Engineer: The target is a DUF6782 domain-containing protein from an unclassified Synechococcus, possibly just one domain of it: MSAAAGIALLTLIAQMESAGQTRVLLFDDCPAGLEGFYAPSRNRIGLCRNNHNSDAALTSTLLHEAMHRLQHCRQPELAAQLDVEQRVDALEEEARALQRWSDQDPNTAAAWMRQRLKEQCSDRPRKLSKASLE

The starting binder is a nanobody: EVQLVESGGGLVQPGGSLRLSCTTSTSIFRNFDRGWYRQAPGKQRELVASITSGGSTNYADSMKGRFTISRDNARNTVFLEMNNLTTEDTAVYYCNAYLNRGGPIFFDYWGQGTQVTVSS

A model of the two together, with the target as the first chain:
């Protein structure tokens, strides 16, 4: 039994969706090298199943993208600043740090993320809508 | 391997119009922001127009009123309608798909470009 498996992926997805007031979409057609994304304009987390070989790897990617959702809840609009690329790099490093923690202790990292999402995203709920994509 | 495929370029006389299309086979870019850029010989690539996944548009100042960007997510296609073209619009036009919040491994997906030439 692998201690790294922890919480079932589908349960974790539901927890991130509820706590983050977001939606997680699963894809089998992602380009090579793309593991996942957070799309702020549509408030969607995407997970690329075709670029992962285990639920543990997908869990790690989910938590990475959930950090980007959390970052969006804190700061839903980027200020028009000169050094946007440095800010993007710092936000990505924050997500990678959570991911490194998750690699060591996935259940505790997931619980931490869930709590942060509940705290930060519940005060500023984001709409979830499929109608604008049709 | 995913490609963004531009079409609709070509030769047109000044004052004319063209409609560029950019199509992809993957559905993931419905959730990305999209843009059209152009590059004339010897110049840097410049933004022409962009459209967020939520539908908000942005145009370079010199393009306002002449160019219109739109997207059709059901067809996985982004369009650029170009009107009142001048010789200064001659360039290779590129579409892209991007996210504002990037990791180092996935932000800008680009097509190979389509040539637009405005000449009498």
């Amino acid at each position: 039994m692998s201690a790294a498996a922890g919480i079932a992926l589908l349960t974790l997805i539901a927890q991130m969706e509820s706590a983050g007031q977001t939606r997680v979409l699963l894809f089998d057609d992602c380009p090579a090298g793309l593991e996942g994304f957070y799309a702020p304009s549509r408030n969607r987390i995407g997970l690329c199943r075709n670029n992962h070989n285990s639920d543990a790897a997908l869990t790690s990617t989910l938590l990475h993208e959930a950090m980007h959702r959390l970052q969006h809840c804190r700061q839903p609009e980027l200020a028009a600043q000169l050094d946007v690329e440095q800010r993007v790099d710092a936000l990505e490093e924050e997500a990678r740090a959570l991911q490194r923690w998750s690699d060591q202790d996935p259940n505790t990292a997931a619980a931490w993320m869930r709590q942060r999402l509940k705290e930060q995203c519940s005060d500023r709920p984001r709409k979830l809508s499929k109608a604008s994509l049709e | 391997e995913v490609q963004l495929v531009e079409s609709g370029g070509g030769l047109v006389q000044p004052g004319g119009s063209l409609r560029l299309s950019c199509t992809t086979s993957t559905s993931i870019f419905r959730n990305f922001d999209r843009g059209w850029y152009r590059q004339a010989p010897g110049k840097q690539r410049e933004l022409v127009a962009s459209i967020t996944s939520g539908g908000s548009t942005n145009y370079a100042d010199s393009m306002k009123g002449r160019f219109t960007i739109s997207r059709d997510n059901a067809r996985n296609t982004v369009f650029l309608e170009m009107n009142n073209l001048t010789t200064e619009d001659t360039a290779v036009y590129y579409c892209n798909a991007y996210l504002n919040r990037g990791g180092p491994i996935f932000f800008d997906y680009w097509g190979q470009g389509t040539q637009v030439t405005v000449s009498s």

How does it sit?

Analyst: All structures and binding effects here are computed, with no binder made or measured. Numbering runs sequentially along each chain and follows no antibody scheme. In the binder's CDR1 loop, T26 and S27 hydrogen-bond to target D29, I28 rests against target F27, C30 and P31, and N31 and F32 meet target F37. Binder D33 and S53 reach target S41 and R42, respectively. In CDR3, L99 lies against target F37 and A39, R101 against target P40, and Y109 against target P31.

Engineer: What about N to T at position 31 with Y to M at position 109? The old residues touch target F37 and P31, respectively.

Analyst: The mutant is predicted to bind more weakly than the start, which remains the baseline. No reliable pose emerges, so contacts cannot explain the loss.

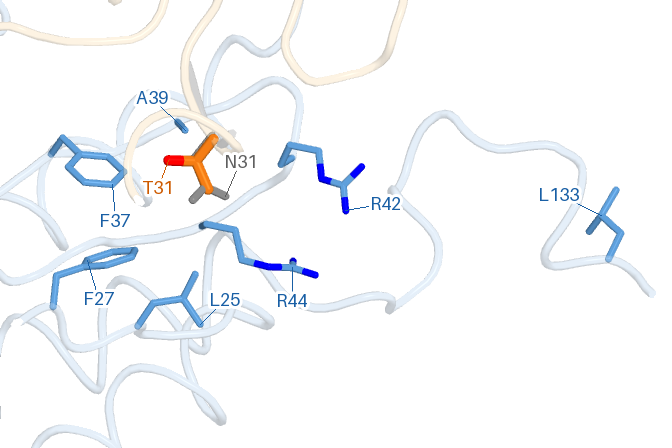
N to T at position 31 near target F27, F37 and R42, with the old side chain gray, the new one orange and target residues blue. These views use one predicted model apiece and draw its polar contacts as dashes; the text counts only contacts that most of the models share.

Engineer: And F to A at position 32, which touches target F37, with R to K at position 101, which touches target P40?

Analyst: Predicted affinity is far lower, and the binder's placement is uncertain. Lysine keeps the charge while alanine removes an aromatic ring, making position 32 a plausible but unproven cause.

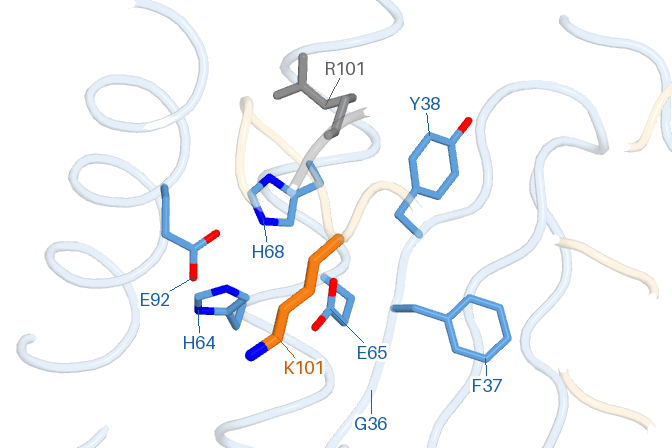
R to K at position 101, overlaid on the baseline pose near target Y38, E65 and E92.

Engineer: Binder I28 lies against target F27, C30 and P31, and binder Y109 shares that proline. What of I to Q at position 28 with Y to A at position 109?

Analyst: The predicted effect is strongly negative, with no dependable pose. A polar amide and a much smaller side chain may both cover this nonpolar patch poorly.

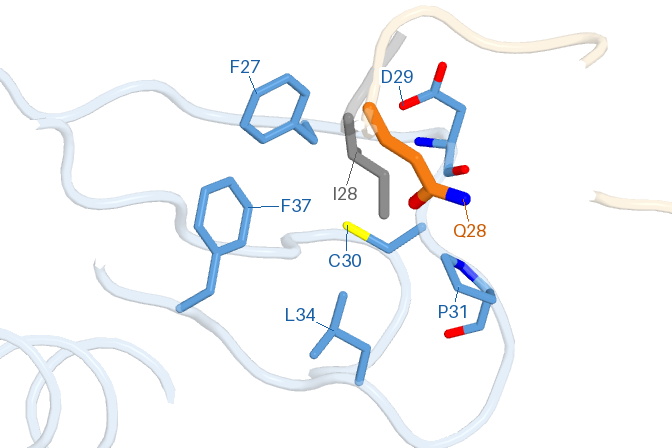
I to Q at position 28, overlaid on the baseline pose near target F27, C30 and P31.

Engineer: Take G to R at position 103 with F to V at position 106. Neither old residue touches the target consistently.

Analyst: Predicted affinity is about the same, so neither is kept. Binder N31 gains a hydrogen bond to target R42, but the new residues also lack lasting contacts, which may be why they matter little.

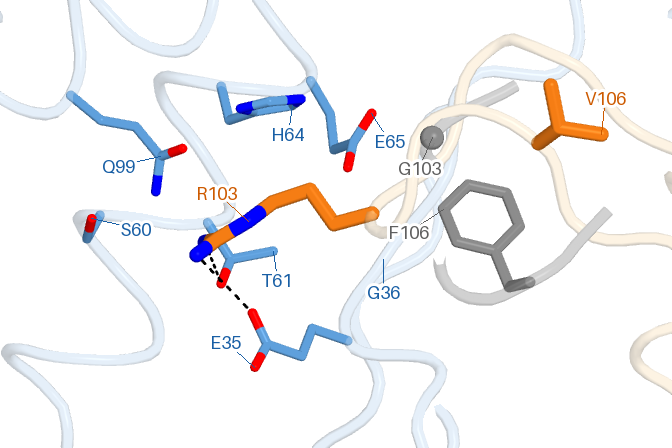
G to R at position 103 and F to V at position 106 near target E35, H64 and E65, with the old binder overlaid on the new pose.

Engineer: And G to L at position 103 alone, replacing that same unengaged glycine?

Analyst: The predicted effect is neutral. Leucine reaches V88 on a target helix, but that nonpolar contact apparently adds too little. The start remains the baseline.

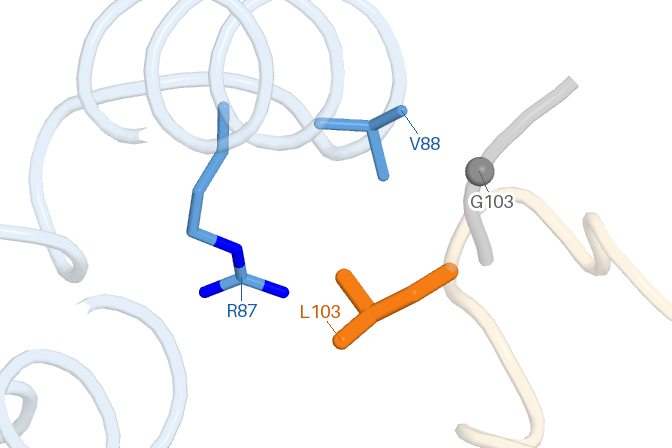
G to L at position 103 near target R87 and V88, with the old binder overlaid on the new pose.

Engineer: What about N to F at position 31 with S to E at position 53? The asparagine touches target F37, and the serine, in CDR2, touches target R42.

Analyst: This mutant is predicted to bind more tightly and becomes the baseline. The pose shifts, and binder F31 nestles among target L25, F27, F37, A39, R42 and R44. Binder E53 lies along target A39, P40 and S41, hydrogen-bonding to the S41 backbone and, through its own backbone, to R42. Binder F32 trades target F37 for L34, and some hydrogen bonds to target D29 disappear. The new ring probably fills a nonpolar patch flanked by arginines better than asparagine does, though the two substitutions' contributions cannot be separated.

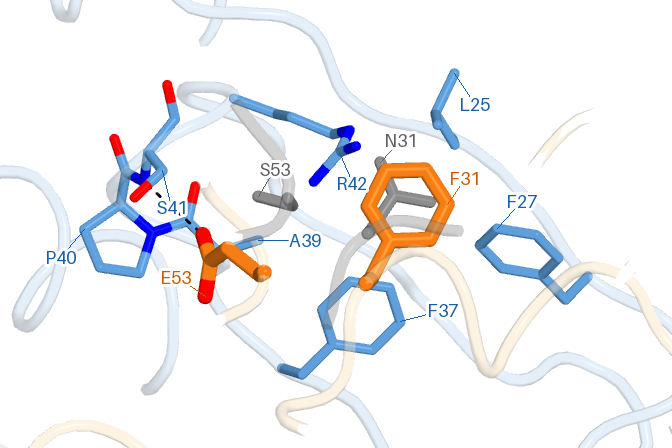
N to F at position 31 and S to E at position 53 near target F27, F37, S41 and R42.

Engineer: With that ring among target L25, F27, F37 and their neighbours, what does F to K at position 31 do?

Analyst: It is predicted to destabilize the complex greatly, leaving no trustworthy pose. This lone substitution shows that the position matters. Lysine likely sacrifices aromatic packing while bringing positive charge near target R42 and R44.

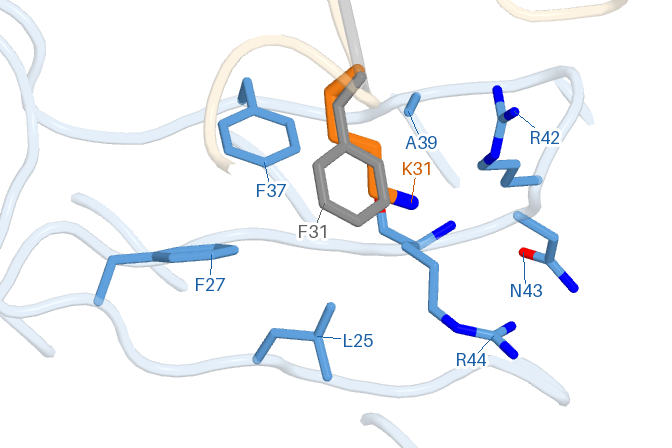
F to K at position 31, overlaid on the baseline pose near target F27, F37, R42 and R44.

Engineer: In the baseline's CDR3, P104 touches target V88, D89 and E92. How does P to K at position 104 fare?

Analyst: Predicted affinity is higher, and the substitution is carried forward. Lysine retains contact with target V88 and forms salt bridges with target E85 and D89, so complementing this acidic surface is the likely benefit. Binder F106 also meets target V88, and binder F32 regains target F37.

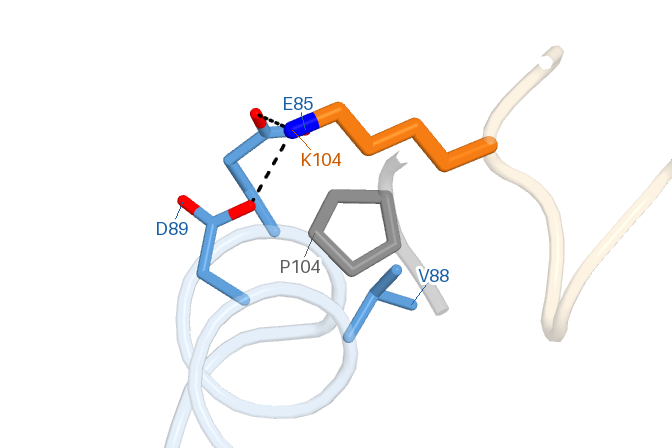
P to K at position 104 near target E85, V88 and D89, with the old binder overlaid on the new pose.

Engineer: Consider F to A at position 31 with R to L at position 101. The ring occupies the patch around target F37, and the arginine now pairs with target E65 and E92.

Analyst: The mutant is predicted to bind far more weakly and cannot be placed with confidence. Alanine probably leaves the patch unfilled, and leucine cannot form salt bridges. Either loss could dominate.

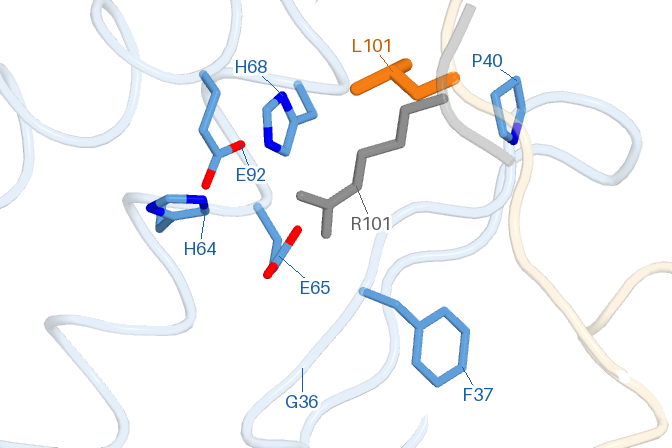
R to L at position 101 near target E65, H68 and E92.

Engineer: What of F to L at position 32 with L to A at position 99? Both old residues touch target F37, and the phenylalanine also touches target L34.

Analyst: The predicted effect is negative, so the baseline stands. Binder L32 keeps only target F37, A99 has no stable contact, and the binder's framework residue V2 leaves target P31. Smaller side chains seem to cover the area around target F37 less well.

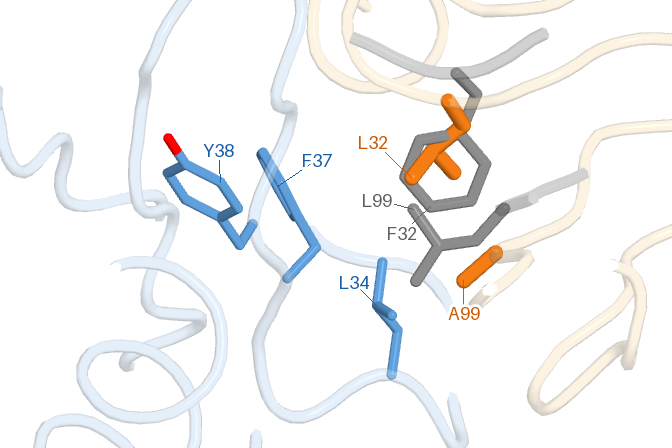
F to L at position 32 and L to A at position 99 near target L34, F37 and Y38.

Engineer: And E to G at position 53 with I to T at position 105? The glutamate touches target A39 and hydrogen-bonds to target S41, while the isoleucine has no regular partner.

Analyst: Together they are predicted to stabilize the complex, and both join the baseline. Binder G53 hydrogen-bonds to target S41 through its backbone, while T105 stays unengaged. Binder D33 gains a hydrogen bond to target S41 and binder S27 bonds to target D29, though a few other CDR1 contacts lapse. Glycine may give the target loop room to settle, but threonine could contribute too.

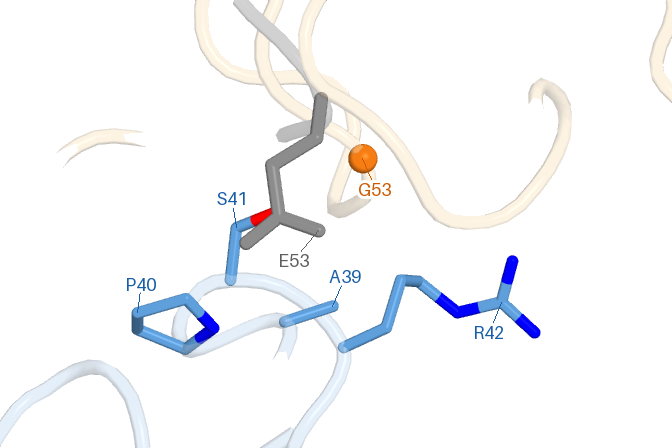
E to G at position 53 near target A39, P40, S41 and R42.

Engineer: Binder K104 now pairs with target E85 and leans on target V88. What happens with K to D at position 104?

Analyst: Predicted affinity is lower, so lysine stays. Aspartate touches target V84 instead, and the salt bridge is gone. A short, negative side chain presumably suits this acidic stretch poorly.

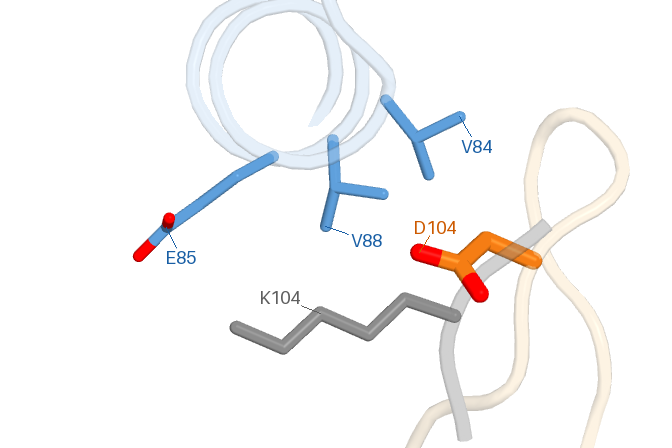
K to D at position 104 near target V84, E85 and V88.

Engineer: What about F to N at position 31 with G to S at position 53? That restores the starting residues where the ring meets the target F37 patch and the glycine bonds to target S41.

Analyst: This mutant is predicted to bind much more weakly. Binder N31 keeps only target F37, losing L25, F27, R42 and R44, while binder S53 bonds to the target R42 backbone. Lost aromatic packing fits the earlier lysine result at position 31, although serine may share the blame.

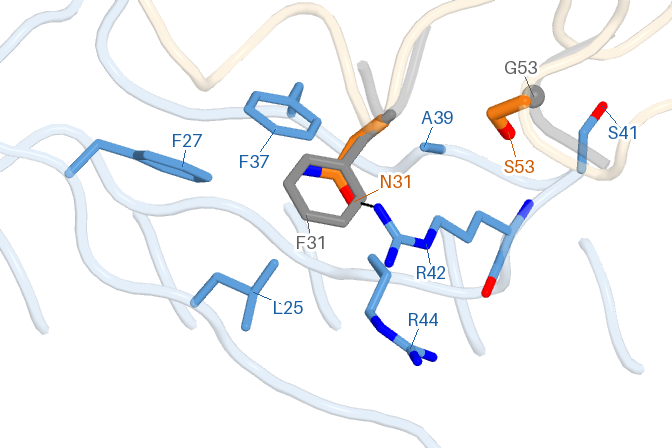
F to N at position 31 and G to S at position 53 near target F27, F37, S41 and R42.

Engineer: Take R to Q at position 101 with G to R at position 103. The arginine now hydrogen-bonds to target H68 and forms a salt bridge with target E92, and the glycine grazes target V84 and R87.

Analyst: The pair is predicted to destabilize the complex. Binder Q101 only brushes target H68, V88 and L91, and binder R103 skims target V84. The bonds from binder G102 to target R87 and binder K104 to target E85 also vanish. A charge two positions along apparently cannot replace the original arginine.

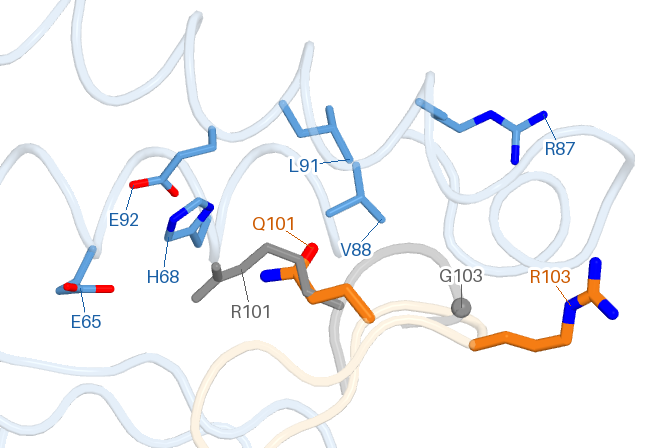
R to Q at position 101 and G to R at position 103 near target H68, R87 and E92.

Engineer: And G to N at position 54 with L to S at position 99? The glycine lightly touches target S41 and R42, and the leucine rests on target F37 and A39.

Analyst: Predicted affinity is far lower. Binder N54 remains just as peripheral, while S99 merely grazes target Y38 and P40. Losing nonpolar cover over target F37 is the likelier cause, though no mutant isolates it.

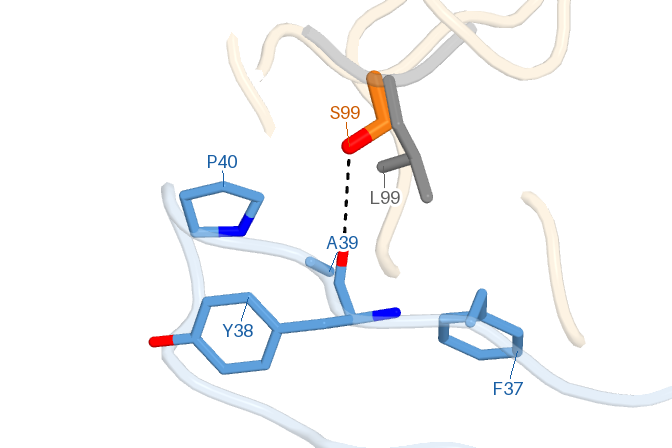
L to S at position 99 near target F37, Y38, A39 and P40.

Engineer: Which design comes out best overall?

Analyst: The baseline carrying F31, G53, K104 and T105, which has a confidently modelled interface and is predicted to bind far more tightly than the start: EVQLVESGGGLVQPGGSLRLSCTTSTSIFRFFDRGWYRQAPGKQRELVASITGGGSTNYADSMKGRFTISRDNARNTVFLEMNNLTTEDTAVYYCNAYLNRGGKTFFDYWGQGTQVTVSS

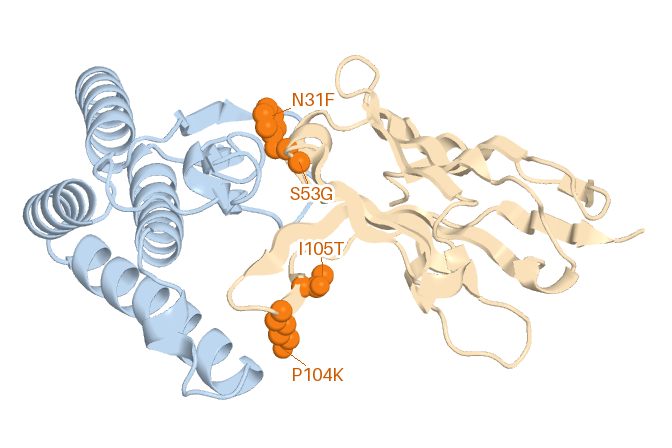
The whole final complex, with the target pale blue, the binder pale orange and side chains that differ from the start as orange spheres.

Engineer: So what does this target want from a binder?

Analyst: The predictions favor nonpolar cover around target F27 and F37, with an aromatic ring at binder position 31 supported by I28, F32 and L99. They also favor long, positive side chains facing the acidic helical surface, with binder K104 at target E85 and binder R101 at target E92. At the edges, they favor binder Y109 against target P31, hydrogen bonds from binder T26 and S27 to target D29, and binder D33 and a compact G53 beside target S41.

The evidence is clearest for positions 31 and 104, where single substitutions change the outcome; the rest comes from paired substitutions or modelled contacts. The predictions argue against shrinking the nonpolar cluster or making it polar, putting lysine at 31, removing the charge at 101, or placing an acid at 104.